# Nanobody substitutions at the interface with an actinomycete methyltransferase family protein

The target is a methyltransferase family protein from Actinomycetes.

Target sequence: MTRAEVAAAYDARAEEYVEKLGSLSQMAPQDRSTIATWRDATTGRLLDAGSGPGHWTDVLSDGGRREVLGVDGTPRFAASARQRFPHLHLAVADLAALPVATASVGGVLAWFSVIHTPPASVPATLSELARVLAPGGSLLLGFFDGEAGVPFEHTVLTAYHWSADALGVLLAEAGFVVERTASRQDPGARRQGELVARRASSGS

Starting nanobody, numbered sequentially along the chain: EVQLVESGGGQVETGGSLRLSCQASGSTISFFDMAWFRQRPGKEREFVATISSGSGSTTYGSSVKGRFTISRDNAKSTVYLQMNSLKPEDTAVYYCYARFFSFESWGQGTQVTVSS

Backbone model:
């Protein structure tokens, strides 16, 4: 499924999706802790790549103490996020073609943003994330942990598992150094992985 | 917000059956992986059963496998736990759980008491 088809499918269901996901208090506590801890360890401006209904963009904003842009391919998510979080800066765009200047952000969050992207197309997204990050900038990436590239059904869309090792290969090719990986399976949930990678600094 | 409300708990004799229901409000459950957990007296909350959103695959905790069946009715926004061949060690508060990416919601719980 293409990124445009994913965006269209979420847009058709966006009102129902947003109403159901409600509030930050209904996000898994460990995911909230992971994202907030990463935010606090990361300097500079932040990008929420695949911002959805805006709840992680709001966490990243840290009560307005951080400059954050949220980007999502789904117009209805952006509209709902603006209503729910009027203080956030949000844009609608393809993650492989971000409306963000080269080397302009210190950190990127990509929290389950690539799970519907066909594996062959993920390198283009990772290259775009690398482009917008300043050298030494940080990426936090969340994914469903399993055999990389293996599709599975998730709600109305096919999703893909990844592994930290498989993503690490693609990240290295895009100019990242992986610094930390972890996986977990909350009871009753699908196994998930996370990684932190740094945009390599060039001595040239 | 998505809220989950359990019902169908109560007292039953050993060997009996109960059917628990969990009604979602504010949402259809079609997006969610749904699960049941329980907390037995003096114990930590433990996994009982899960049913996935897409394929409807089910997984059971070892102590309930073969006796309990999880099912879902997306049209009614309801998930069920059919509990057969109940034992005193099944006495617990049973909690409904919904998960979608980082989103999770817990029900308030319903008491099941199995007497000899």
């Amino acid at each position: 499924m293409t990124r445009a088809e994913v965006a269209a499918a979420y847009d058709a269901r966006a009102e129902e999706y947003v109403e159901k996901l409600g509030s930050l208090s209904q996000m898994a506590p460990q995911d909230r802790s992971t994202i907030a801890t990463w935010r606090d360890a990361t300097t500079g401006r932040l990008l929420d790549a695949g911002s959805g209904p805006g709840h992680w963009t709001d966490v990243l904003s840290d009560g307005g103490r951080r400059e954050v842009l949220g980007v999502d391919g789904t117009p209805r998510f952006a509209a709902s996020a603006r209503q729910r979080f009027p203080h956030l800066h949000l844009a609608v765009a393809d993650l492989a073609a971000l409306p963000v200047a080269t080397a302009s952000v210190g950190g990127v969050l990509a929290w389950f943003s690539v799970i519907h992207t066909p594996p062959a197309s993920v390198p283009a997204t990772l290259s775009e994330l690398a482009r917008v990050l300043a050298p030494g900038g940080s990426l936090l990436l969340g994914f469903f942990d399993g055999e990389a590239g293996v599709p599975f059904e998730h709600t109305v869309l096919t999703a893909y598992h990844w592994s930290a090792d498989a993503l690490g290969v693609l990240l290295a090719e895009a100019g990242f150094v992986v610094e930390r990986t972890a996986s977990r399976q909350d009871p009753g949930a699908r196994r998930q992985g996370e990684l932190v990678a740094r945009r390599a600094s060039s001595g040239s | 917000e998505v809220q989950l409300v359990e019902s169908g708990g109560g007292q039953v004799e050993t060997g009996g059956s109960l059917r628990l229901s969990c009604q979602a409000s504010g949402s259809t459950i079609s997006f969610f992986d749904m699960a049941w957990f329980r907390q037995r007296p003096g114990k930590e909350r433990e996994f009982v059963a899960t049913i996935s959103s897409g394929s409807g695959s089910t997984t059971y905790g070892s102590s309930v496998k073969g006796r309990f069946t999880i099912s879902r009715d997306n049209a009614k926004s309801t998930v069920y736990l059919q509990m057969n061949s109940l034992k005193p060690e099944d006495t617990a508060v049973y909690y409904c759980y919904a998960r979608f990416f980082s989103f999770e919601s817990w029900g308030q719980g319903t008491q099941v008491t199995v007497s000899s």

All structures and binding outcomes described here are computed predictions, not measurements.

## CDR1 and the CDR3 tip

The first variant changes Ser30 to Asp in CDR1, and predicted binding is essentially unchanged. The serine only grazes the target's Arg13, whereas the aspartate forms a salt bridge with it. Such a pair may gain little if water solvates both charges nearly as well. The starting design remains the running best.

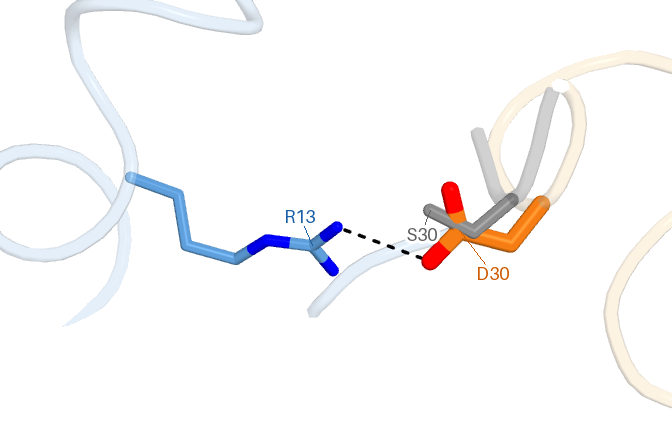
Ser30 to Asp beside target Arg13, with the old side chain in gray, the new one in orange and target residues in blue. Throughout, dashed lines are the polar contacts of just the one model drawn; the text follows the consensus of the predictions, so the two can differ.

Phe101 to Leu, in CDR3, also leaves predicted binding about level. The phenylalanine lies against the target's Phe112, Ile115, Phe144 and His154, and leucine reaches all but Ile115. An aromatic ring appears unnecessary in this largely hydrophobic pocket, but Phe101 stays.

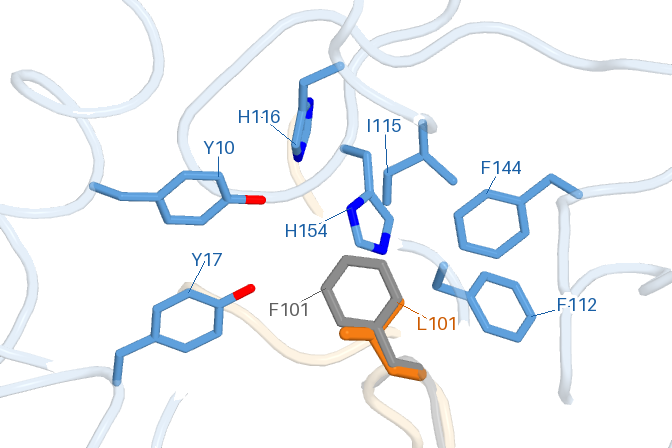
Phe101 to Leu among target Tyr17, Phe112, Ile115, Phe144 and His154.

Next door, Ser102 to Arg gives a far poorer predicted binder. The serine hydrogen bonds to the target's Asp31 and Trp111, rests against Trp56 and pairs its backbone with that of Ala28. The arginine variant cannot be placed reliably on the target, so its contacts are unknown. The side chain is probably too long for the site, despite the nearby negative charge, and Ser102 is retained.

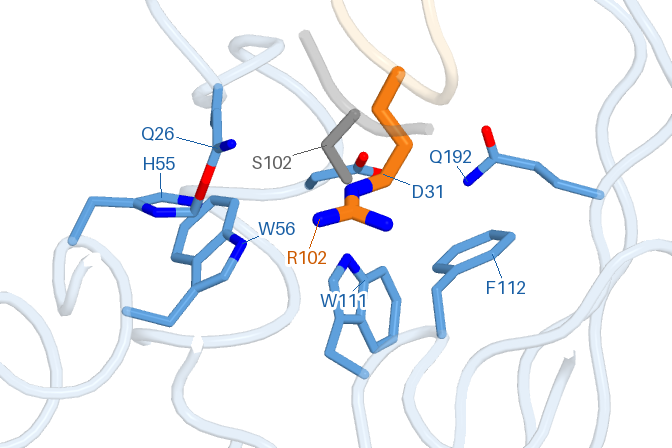
Ser102 to Arg near target Asp31, Trp56, Trp111 and Phe112.

## Around the target's Arg190 loop

Ser52 to Phe, in CDR2, is predicted to improve binding. Where serine scarcely reaches the target's Arg190, the ring lies against both Ala189 and Arg190, plausibly covering loop surface that was left open. The binder's Thr50 also gains a hydrogen bond to the backbone of target Gly188, while its framework Phe37 and CDR3 Tyr97 lose touch with that glycine. This variant becomes the running best.

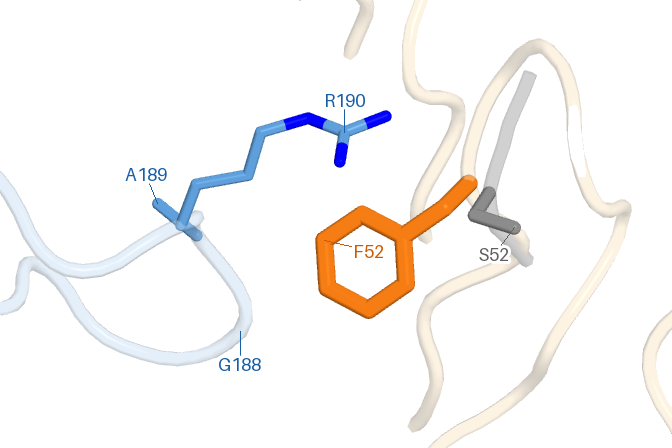
Ser52 to Phe beside target Gly188, Ala189 and Arg190.

With Arg99 to Met in CDR3, predicted binding is weaker. The arginine forms salt bridges with the target's Asp31 and Asp186 and a hydrogen bond with Gln192, while methionine offers only a nonpolar contact with Ala189. Losing this network apparently outweighs any relief of repulsion from the target's nearby Arg184, and Arg99 is kept.

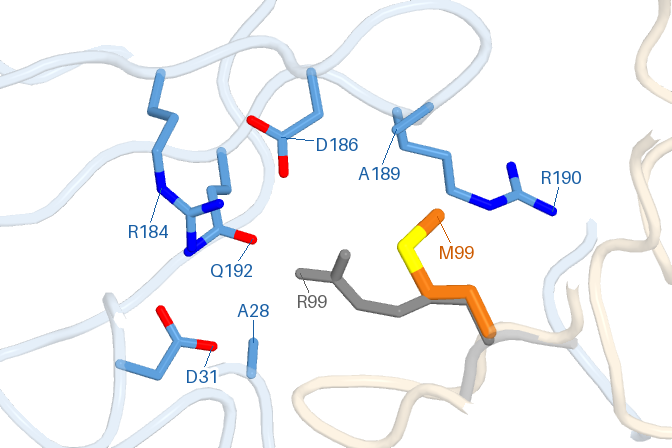
Arg99 to Met among target Asp31, Arg184, Asp186, Ala189 and Gln192.

The CDR2 substitution Ser55 to Asp makes no appreciable difference to predicted binding and is not adopted. Both side chains sit at the margin of the interface, hardly reaching the target's Glu153, which may explain why the added negative charge is tolerated.

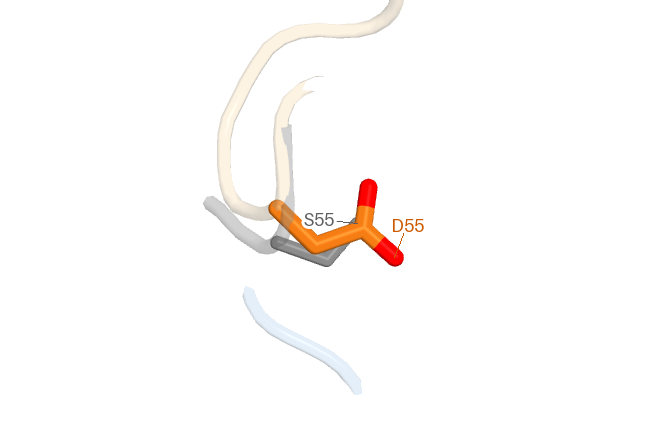
Ser55 to Asp, with no target residue close enough to be drawn.

## CDR1 side chains

Asp33 to Asn is disfavored by the calculation. The aspartate forms a salt bridge with the target's Arg190, whereas the neutral asparagine only brushes the loop from Gly188 to Arg190. The binder's Ser53 also loses a hydrogen bond to Arg190. Because the two side chains are similar in size, the charge is the likely reason to prefer Asp33, which stays.

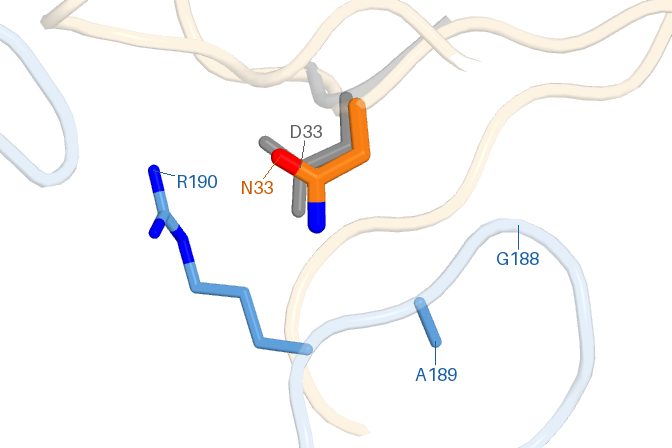
Asp33 to Asn beside target Gly188, Ala189 and Arg190.

Ser30 to Gln has a neutral predicted effect. The serine's faint contact with the target's Arg13 gives way to no consistent contact at all. Together with the aspartate result, this suggests that position 30 contributes little, and the running best is unchanged.

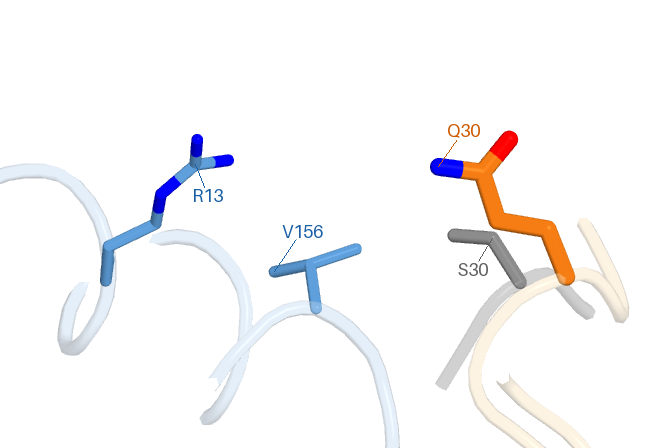
Ser30 to Gln near target Arg13 and Val156.

Asp33 to Tyr is predicted to impair binding severely. The substitution removes the charge that pairs with the target's Arg190, and the calculation finds no dependable binding geometry. Since asparagine is less damaging, the ring's bulk may add to the cost of the lost charge. Asp33 is again retained.

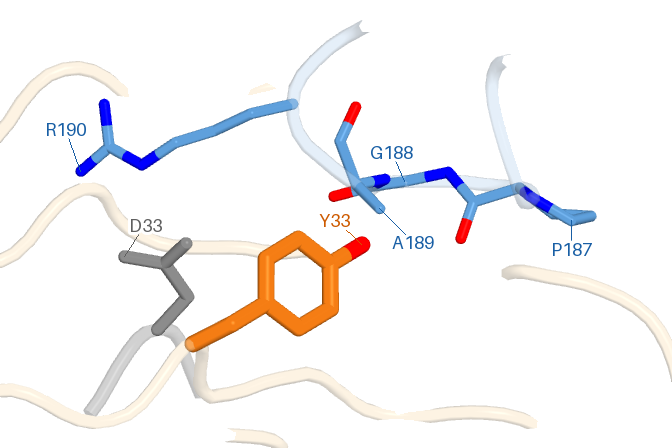
Asp33 to Tyr, with the variant laid onto the earlier design's pose, beside target Pro187, Gly188, Ala189 and Arg190.

## CDR3 and its pocket

The variant carrying Phe100 to Leu is predicted to bind more tightly. The phenylalanine touches the target's Tyr17, Leu21, His154 and Thr155, but leucine keeps only Leu21, and the binder's Glu1 picks up a contact with target Ser25. These contacts do not readily explain the gain, although a smaller side chain may let the loop settle more easily. Leu100 joins Phe52 in the running best.

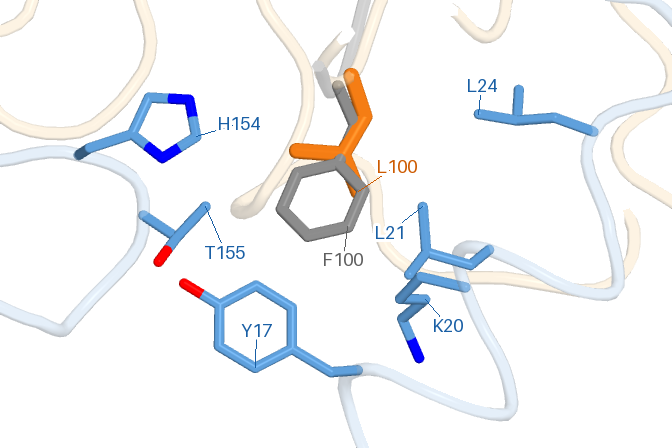
Phe100 to Leu among target Tyr17, Leu21, His154 and Thr155.

For Phe103 to Leu, predicted binding stays about the same. Either residue sits against the target's Leu21, Leu24, Met27 and His55, although the variant loses a hydrogen bond between binder Glu104 and target Gln26. This patch seems to accept aliphatic and aromatic side chains alike. Phe103 remains.

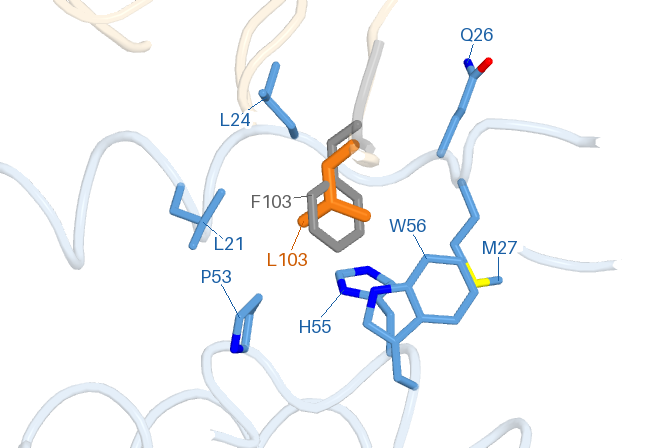
Phe103 to Leu among target Leu21, Leu24, Met27 and His55.

Ser102 to Met yields a poorer predicted binder and is set aside. Methionine preserves the backbone bond to the target's Ala28 and reaches Phe112, but gives up the hydrogen bonds to Asp31 and Trp111. The binder's Arg99 also loses its bond to target Gln192, and its Phe101 loses contact with Phe112. The larger side chain seems to crowd its neighbors while leaving polar target groups without a partner.

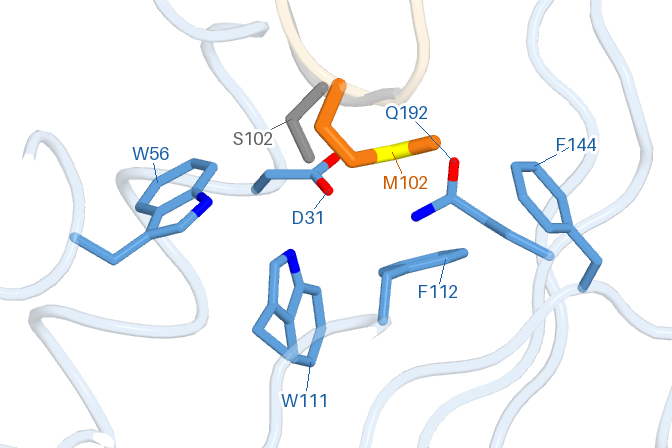
Ser102 to Met among target Asp31, Trp56, Trp111, Phe112 and Gln192.

Phe101 to Arg is neither favored nor disfavored by the calculation. Arginine still lies against the target's Phe112 and Phe144, loses Leu21 and Ile115, and makes hydrogen bonds to Tyr10, Tyr17 and His154. The pocket's polar groups may compensate for the charge and the reduced hydrophobic contact. The substitution is not carried forward.

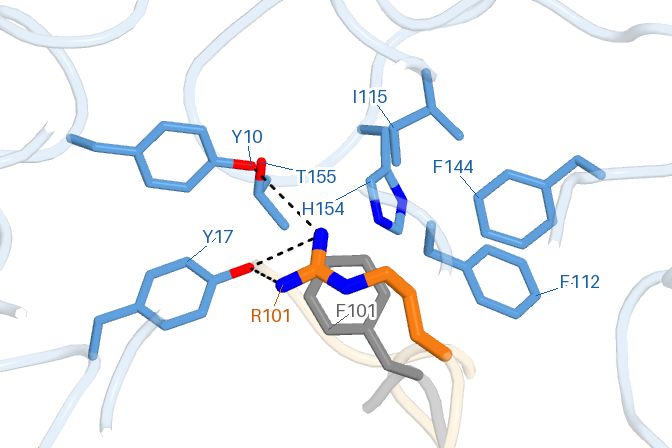
Phe101 to Arg among target Tyr10, Tyr17, Phe112, Phe144 and His154.

Predicted binding is much weaker with Ser102 to Leu. Like methionine, leucine keeps the backbone bond to the target's Ala28 but replaces the hydrogen bonds to Asp31 and Trp111 with nonpolar contacts, and it disturbs the binder's Arg99 and Phe101 in the same way. Its branched shape may be harder still to accommodate. The arginine, methionine and leucine results all suggest a site suited to a small polar residue, and Ser102 stays.

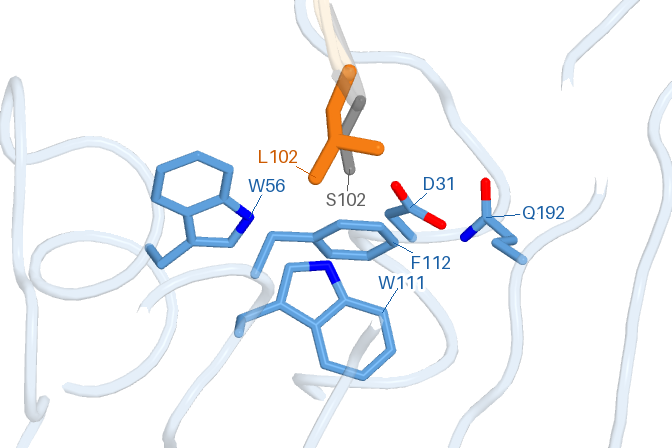
Ser102 to Leu among target Asp31, Trp56, Trp111, Phe112 and Gln192.

## CDR2 and CDR3 on either side of the target's His154

Ser53 to Arg, in CDR2, is strongly disfavored by the calculation. The serine bonds to the target's Arg190 through both its side chain and its backbone. Arginine keeps the backbone bond and gains a salt bridge with Glu153, but loses the side-chain bond and brings a positive charge close to Arg190, which probably outweighs the new pairing. The binder's Glu1 and Val2 also lose contacts with target Ser25 and Ser23, respectively. Ser53 is kept.

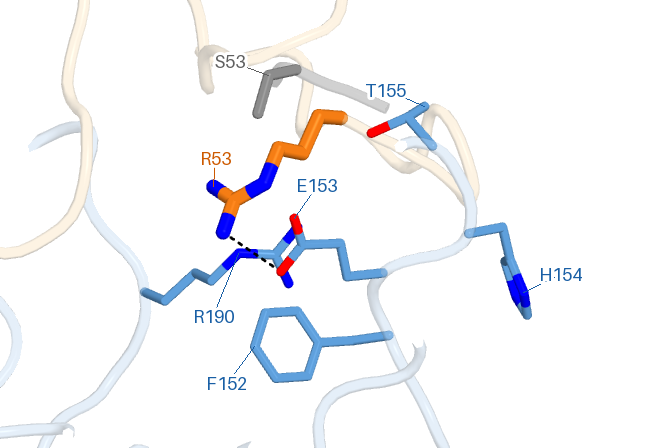
Ser53 to Arg near target Glu153, His154, Thr155 and Arg190.

Phe101 to Leu, now made alongside Phe52 and Leu100, is predicted to improve binding and enters the running best. Leucine retains the target's Leu21, Phe112, Phe144 and His154 but gives up Tyr17 and Ile115, while the binder's Leu100 gains contact with target Lys20. The same substitution was neutral in the starting design, so its benefit appears to depend on context. The adjacent leucines may fit together better, although no variant separates the influence of Leu100 from that of Phe52.

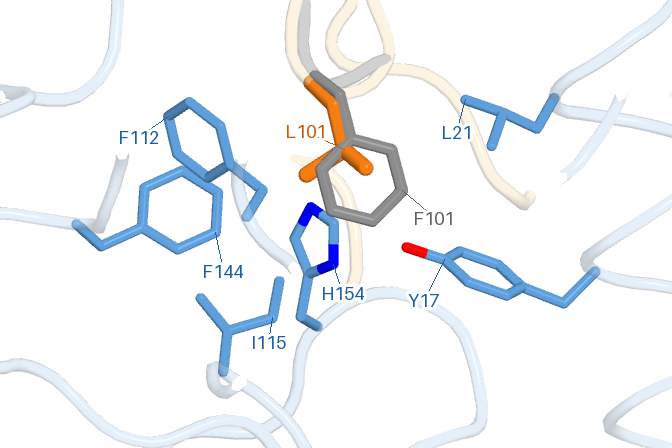
Phe101 to Leu among target Tyr17, Leu21, Phe112, Ile115, Phe144 and His154.

## The complex as a whole

The best design overall combines Ser52 to Phe, Phe100 to Leu and Phe101 to Leu. It is a far better predicted binder than the starting nanobody, and its interface is modelled with confidence.

Final sequence: EVQLVESGGGQVETGGSLRLSCQASGSTISFFDMAWFRQRPGKEREFVATIFSGSGSTTYGSSVKGRFTISRDNAKSTVYLQMNSLKPEDTAVYYCYARLLSFESWGQGTQVTVSS

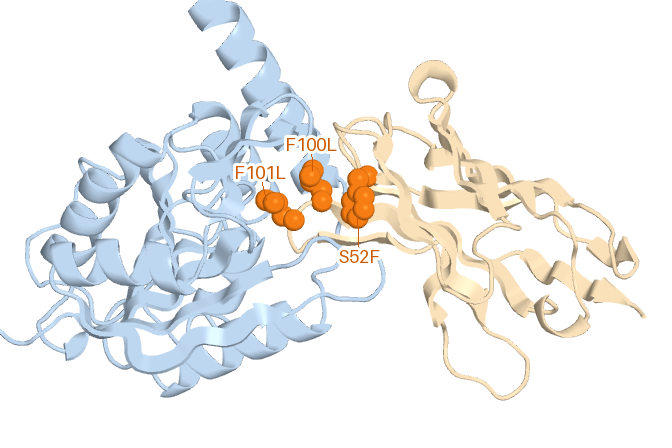
The final complex, with the target in pale blue, the binder in pale orange and the side chains that differ from the start as orange spheres.

In CDR3, the predictions favor a small hydrogen-bonding serine at 102, facing the target's Asp31 and Trp111, and a positive arginine at 99 to pair with target Asp31 and Asp186. Around these, they favor leucines together at binder positions 100 and 101, against the target's Leu21 and its Phe112 and Phe144 pocket. Binder position 103 accepts either phenylalanine or leucine.

At the target's Arg190 loop, the predictions favor a binder with a negative aspartate at 33, an aromatic ring at 52 and a serine hydrogen bond from 53. Binder positions 30 and 55 are indifferent to the substitutions tried. The changes to avoid, on these calculations, are enlarging Ser102, removing the charge from Asp33 or Arg99, and placing a positive side chain at 53 beside the target's Arg190.